Researcher: Which surface does this 69-residue minibinder cover on its target, an L,D-transpeptidase from Acidobacteriota?

The target sequence is MPLAMSTTGAALQTSVPTTPSPKAPEFAKATVRWVLVSIPDRKLALFENGTVVRIYRVAVGKTSTPSPVGEFKIVNRVTNPTYYHKGQVIAAGKGNPVGTRWMGLSAKGYGIHGTNQPSSIGKAASTGCIRMGKQDLEELFALVDAGDIVQIRAEHDQQVASIFGGSVETETIAQVEGESSTGGGQ

The starting binder is SREEFEAFLEEVRNSGDFELFMSYLERLMDSGDYSGARILIELFMELLPDDLDEVFDRFPNGIVMPSNQ

Modelled complex:
């Protein structure tokens, strides 16, 4: 019986209906999650089902070693990593340059991870990976899964400004409103 | 096992085929076998220290593995 209002566990329906609701038709209702990183804003937004549910500050790549631009997927997830770099093995814990979590991207060699330099957050400071502060990172890590989409954008256009704020160049924007569904659309 | 990884690394050393090493390491990591991947990369660093650039130049941001798995 679906009555129901919307948030019920299940409720929904053509509301108004009297027929038995098709259970879970959409379960497909799998939560659709994706992540948007804005290089110019140095911020990351998590979307669930088309709605921004979190916004975080991040570090991005320096201009000389930029973050990759495009659409990627999370391909692996590591808790409390050991970090291997030429000549060094750095155990999990303090001083580890990738912090407490690593989420690797389908762009090889790049990931979203923590940092041992929290003052870099908000800056174009990395060699291309996306750095997060510890609490924000651990929250995001718990909310996403392998396979989730990560878009990394280089321009502060109308869509990005609508998410993170700030000015956008322009009035030509009127034409843009028609396509504002880009990120949420799938 | 360690012995299998040592034999593999000897093959890599003798052939110079570090693409083969990279492929195997990536397969272990992609399949979630981080215990194997950790043993392999640590043995590589121990046994082939003069060849570190062949691998780490492809990962300028480093490589990460779980600490306990």
């Amino acid at each position: 019986m679906p009555l129901a209002m919307s948030t019920t566990g299940a409720a929904l329906q053509t509301s108004v209906p009297t027929t038995p609701s098709p259970k879970a038709p959409e379960f497909a209702k799998a939560t659709v999650r994706w992540v948007l990183v804005s290089i110019p804003d140095r911020k990351l937004a998590l979307f669930e089902n088309g709605t921004v549910v979190r916004i975080y500050r991040v570090a991005v790549g320096k201009t000389s070693t930029p973050s990759p631009v495009g659409e990627f997927k999370i391909v692996n997830r590591v808790t409390n990593p050991t970090y291997y770099h030429k000549g060094q093995v750095i155990a999990a814990g303090k001083g580890n340059p990738v912090g407490t979590r690593w989420m690797g991207l389908s762009a090889k060699g790049y990931g979203i991870h923590g940092t041992n330099q929290p003052s870099s957050i908000g800056k174009a400071a990395s060699t291309g990976c996306i750095r997060m502060g510890k609490q924000d990172l651990e929250e995001l890590f718990a909310l996403v899964d392998a396979g989730d989409i990560v878009q990394i954008r280089a321009e502060h256009d109308q869509q990005v400004a609508s998410i993170f704020g700030g000015s956008v160049e322009t009035e030509t924007i009127a034409q843009v409103e028609g396509e504002s569904s880009t990120g949420g659309g799938q | 096992s360690r012995e299998e990884f040592e034999a593999f690394l000897e093959e890599v050393r003798n052939s110079g085929d570090f693409e083969l090493f990279m492929s195997y390491l990536e397969r272990l990591m992609d399949s979630g076998d981080y215990s194997g991947a950790r043993i392999l990369i640590e043995l590589f660093m121990e046994l082939l220290p003069d060849d570190l650039d062949e691998v780490f130049d492809r990962f300028p941001n480093g490589i990460v593995m779980p600490s306990n798995q």

Modeller: Mainly the strands and loops from target V78 to V89, along with V98, W102 and the loops around G109 and C129. Every structure and binding effect here is a computed prediction, with none measured.

Researcher: Should I expect L to Q at binder position 52 to leave binding intact, or change it?

Modeller: Expect a change for the better. In helix 4, leucine rests against target K86, whereas glutamine hydrogen-bonds to the backbone of target G87. An amide probably suits this loop's available polar groups. This candidate becomes the working design.

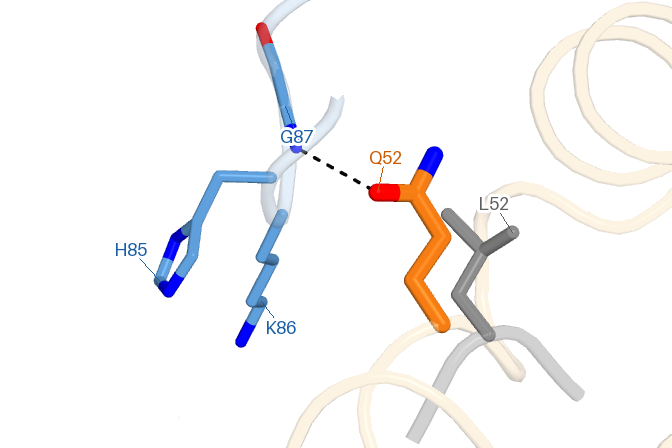
L to Q at position 52 beside target H85, K86 and G87, with the old side chain gray, the new one orange and target residues blue. Only one of the repeated predictions is pictured each time, with dashes for its possible hydrogen bonds; the description keeps to bonds found in a majority of the models.

Researcher: Tell me if Q to S at position 52, with P to D at position 60, compromises binding.

Modeller: Yes, predicted binding is badly compromised. Binder Q52 bonds to target G87, and the backbone of loop residue P60 to target H85, but this candidate cannot be placed reliably. Serine may be too short, or losing proline may loosen the loop. Neither mutation stays.

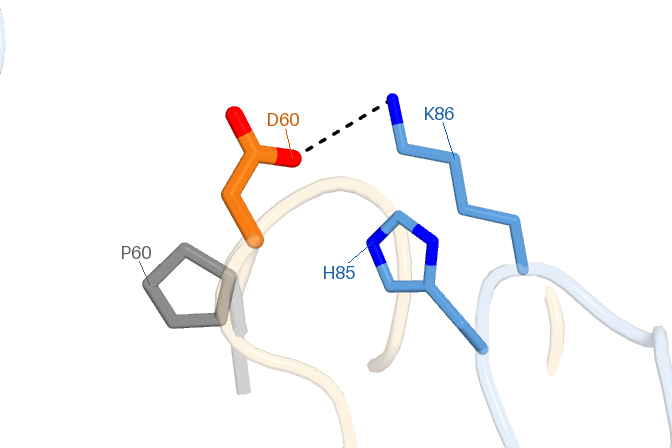
P to D at position 60, near target H85 and K86.

Researcher: Weaker or stronger: the binder with I to L at position 63?

Modeller: Neither, as modelled. Both residues pair the binder's strand with target Y84, backbone to backbone, which plausibly explains why a similar side chain is tolerated. The working design keeps isoleucine.

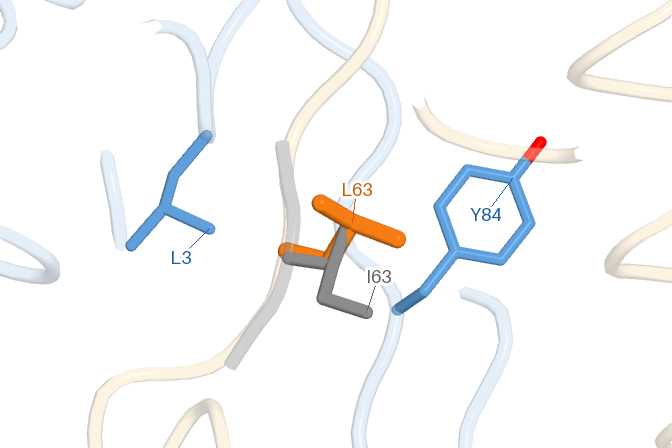
I to L at position 63, with target L3 and Y84.

Researcher: Would E to P at position 42, plus M to R at position 45, strengthen the grip?

Modeller: No, the predicted grip is far weaker. From helix 3, binder E42 touches and hydrogen-bonds to target Y84, while M45 lies against target V89. No dependable arrangement emerges afterwards. Proline could disrupt the helix, and arginine brings charge to a nonpolar contact, but their effects cannot be separated. Both are dropped.

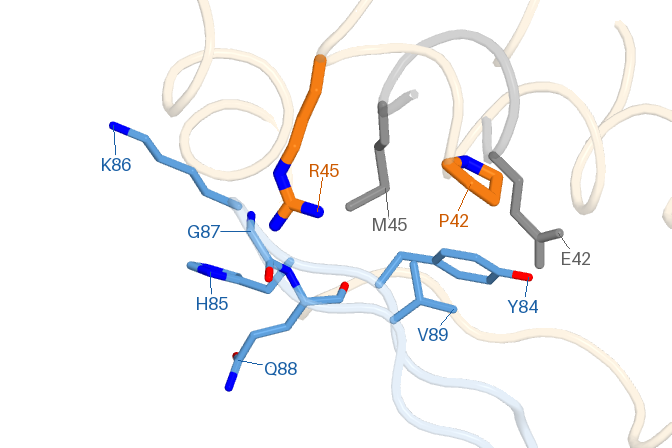
E to P at position 42 and M to R at position 45, overlaid on the earlier design's pose beside target Y84 through V89.

Researcher: Would M to F at position 45, with P to R at position 60, hurt how this binder sticks?

Modeller: Yes, it's predicted to hurt greatly. The old residues meet target V89 and H85 respectively, and where the new ones sit is uncertain. A rigid ring may fit worse than flexible methionine, or the loop may need proline. The working design is unchanged.

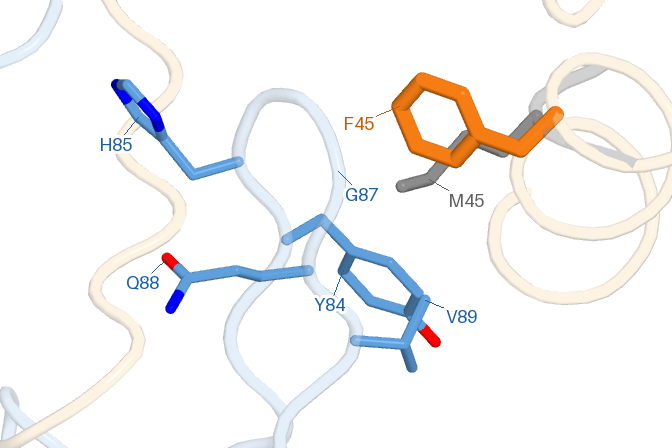
M to F at position 45, overlaid on the earlier design's pose near target Y84, G87 and V89.

Researcher: Should P to T at position 66 be considered a gain-of-binding mutation?

Modeller: No, it loses predicted binding. This loop proline sits against target V78, which threonine only grazes. Binder Q52 gains contact with target K86, but binder S67 loses hydrogen bonds to target T82 and the N80 backbone. Proline seems to position its neighbour, and it stays.

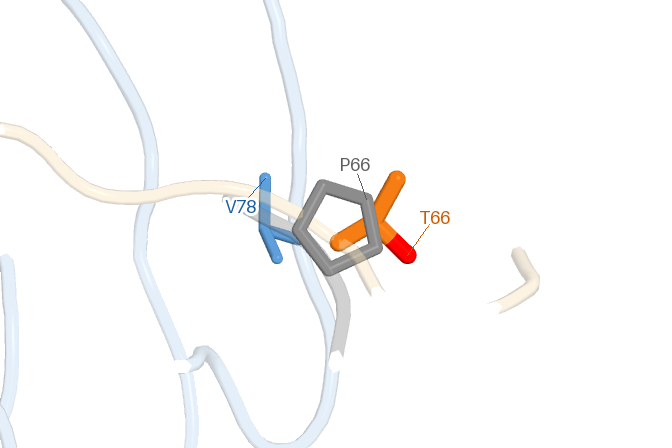
P to T at position 66, beside target V78.

Researcher: Should I expect F to Q at position 56 to preserve binding, or change it?

Modeller: Expect a large change for the worse. The helix 4 phenylalanine lies across target Y84, H85 and K86. Glutamine still touches K86 and hydrogen-bonds to its backbone and to H85, but leaves Y84. Binder M45 picks up target G87, yet binder E42 loses Y84 and Q52 loses its bond to G87. The new polar contacts apparently cannot replace the ring's broad face, so phenylalanine remains.

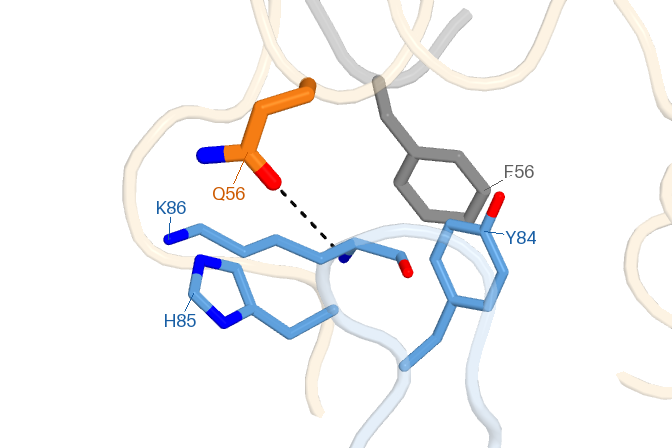
F to Q at position 56, with target Y84, H85 and K86.

Researcher: Tell me if F to L at position 56 compromises binding.

Modeller: Yes, severely, in the prediction. With leucine there is no trustworthy placement from which to read contacts. Since it is also nonpolar, greasiness alone seems insufficient, and covering target Y84 through K86 probably takes phenylalanine's size and flatness. Leucine is set aside.

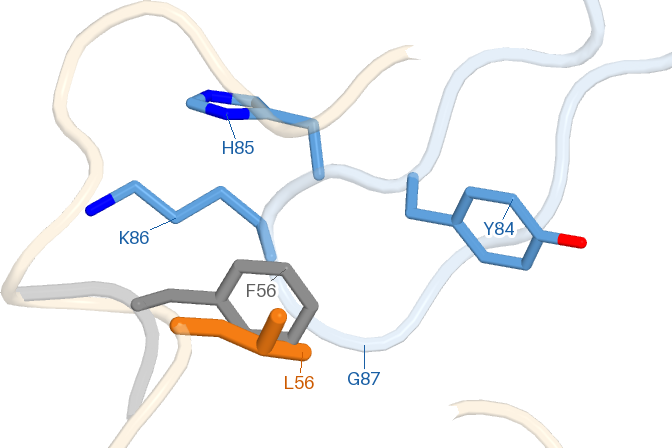
F to L at position 56, with target Y84 through G87.

Researcher: Weaker or stronger: I to R at position 63, together with P to N at position 66?

Modeller: Much weaker, as computed. The originals pair with target Y84 and touch target V78, while the candidate finds no convincing fit. Losing this proline was already costly with threonine, so arginine's share is unknown. Neither is carried forward.

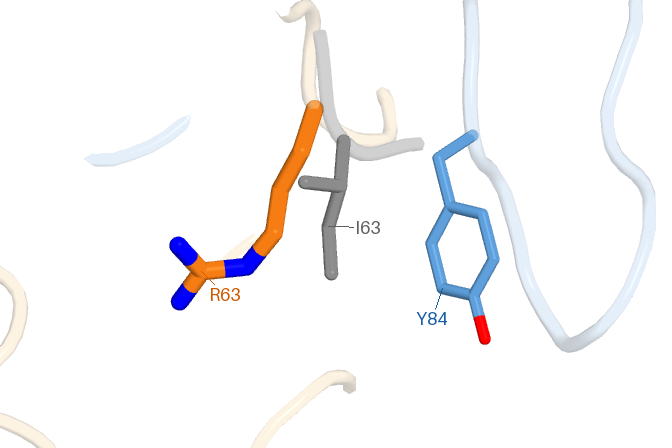
I to R at position 63, beside target Y84.

Researcher: Would P to L at position 66 strengthen the binder's grip?

Modeller: No, it greatly weakens the modelled grip. The complex is too uncertain to say whether leucine reaches target V78 as proline does. Polar and nonpolar replacements both fare poorly, suggesting that proline's restraint of the backbone matters. The working design retains it.

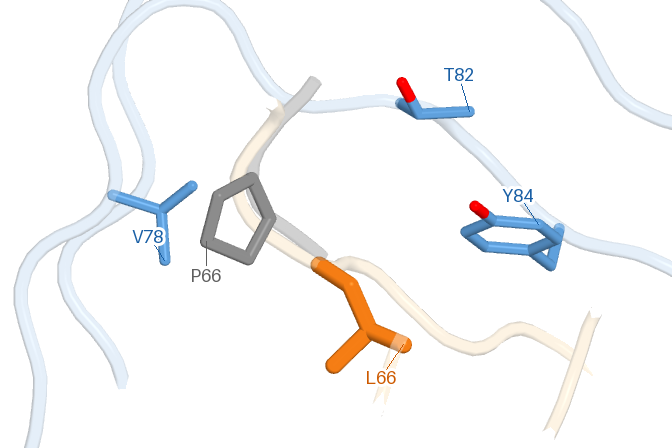
P to L at position 66, with target V78, T82 and Y84.

Researcher: Would S to P at position 67, plus N to P at position 68, hurt how it sticks?

Modeller: No, it's actually predicted to help. Binder S67 hydrogen-bonds to target N80 and T82, while N68 has no steady partner. Now P67 merely brushes target T79, N80 and T82, and P68 brushes T82. Those contacts don't explain the gain, though a stiffer terminal loop might. Both mutations enter the working design, with their separate contributions unknown.

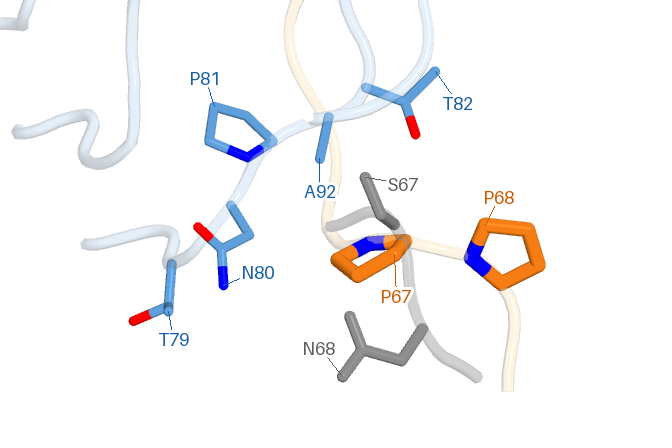
S to P at position 67 and N to P at position 68, near target T79, N80 and T82.

Researcher: Should M to V at position 22 be considered a gain-of-binding mutation?

Modeller: Yes, it gains predicted binding. Neither residue, in helix 2, keeps contact with the target, so the interface offers no explanation. The smaller valine might alter the binder's internal packing. It joins the working design.

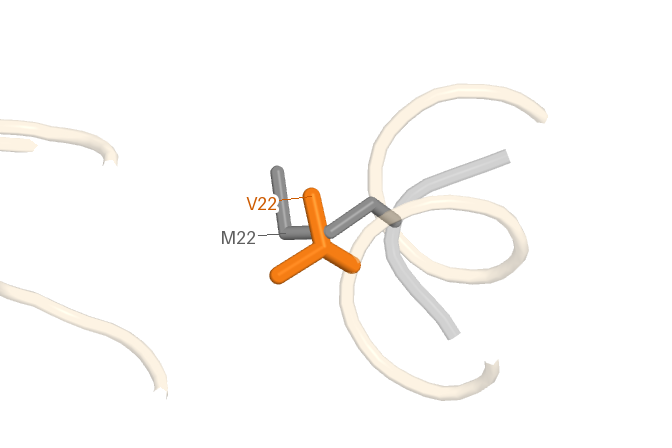
M to V at position 22, with no target residue close enough to draw.

Researcher: Should I expect V to I at position 64, with M to L at position 65, to leave binding intact, or change it?

Modeller: Expect it to stay about the same. In the binder's strand, V64 nestles against target P81, V98 and W102, and the larger isoleucine also reaches Y83. Leucine preserves methionine's backbone pairing with target T82 and its contact with Y84. Similar nonpolar groups seem to serve equally, and neither mutation is adopted.

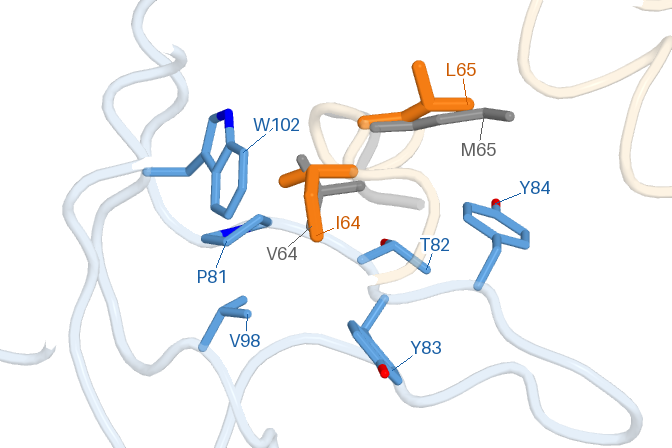
V to I at position 64 and M to L at position 65, with target P81 through Y84, V98 and W102.

Researcher: Tell me if M to I at position 45 compromises binding.

Modeller: Yes, modelled binding is compromised. Isoleucine touches target G87 instead of V89. Binder N61 gains a backbone hydrogen bond to target Y83, while binder D53 stops packing against target K86. Methionine's longer, unbranched chain probably reaches V89 more easily, and it stays.

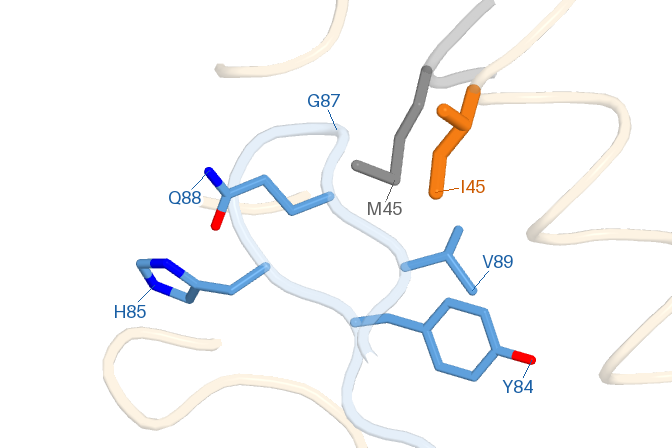
M to I at position 45, near target Y84, G87 and V89.

Researcher: Weaker or stronger: M to L at position 65 alone?

Modeller: Neither, in the prediction. Backbone pairing with target T82 and packing against Y84 again persist, suggesting that either nonpolar side chain suits the tyrosine ring. The working design keeps methionine.

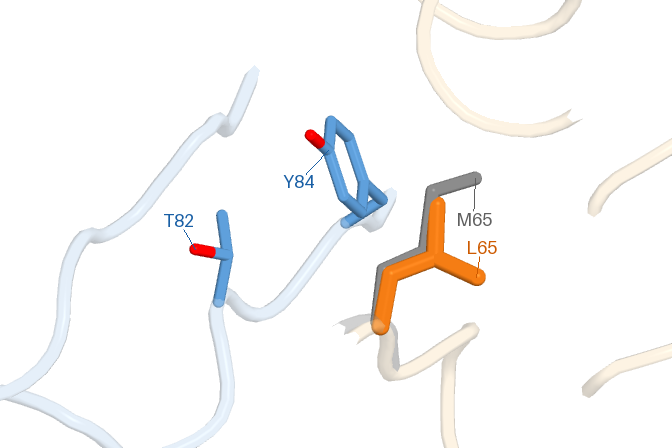
M to L at position 65, with target T82 and Y84.

Researcher: Which design comes out best overall?

Modeller: The one carrying L to Q at position 52, S to P at position 67, N to P at position 68 and M to V at position 22. It is predicted to bind far better than the start, with a confidently modelled interface.

Its sequence is SREEFEAFLEEVRNSGDFELFVSYLERLMDSGDYSGARILIELFMELLPDDQDEVFDRFPNGIVMPPPQ

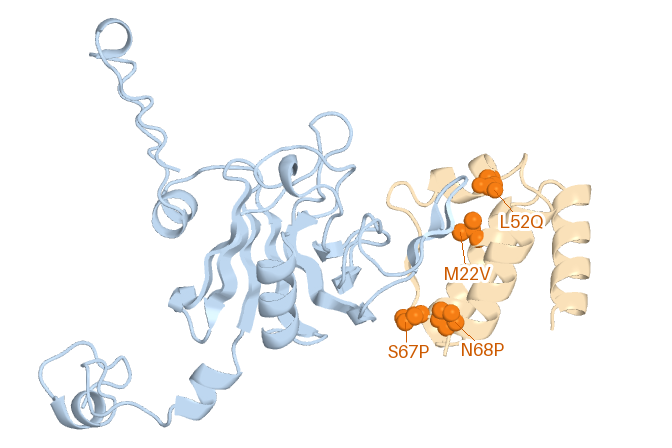
The whole final complex, with the target pale blue, the binder pale orange and side chains that differ from the start as orange spheres.

Researcher: What does this target want from a binder?

Modeller: The predictions favor surrounding target Y84 and its adjoining loop. Binder I41, E42, F56 and M65 all meet that tyrosine. Position 56 does best with the aromatic ring, 45 with methionine reaching target V89, and 52 with an amide bonding to target G87.

They also favor a binder strand at positions 63 to 65 that pairs with the target's backbone and tolerates similar nonpolar side chains, followed by prolines at 66 to 68. Away from the interface, valine is preferred at 22.

In the final model, binder D30 and D53 form salt bridges with target K108 and K86 respectively, and binder N61 hydrogen-bonds to target G109 and T127, although no mutation tests those positions.

The predictions argue against replacing binder F56 or P66, or putting isoleucine at 45. Replacing P60, or introducing proline at 42, serine at 52, phenylalanine at 45 or arginine at 45 or 63, also looks risky, but that evidence comes only from paired mutations.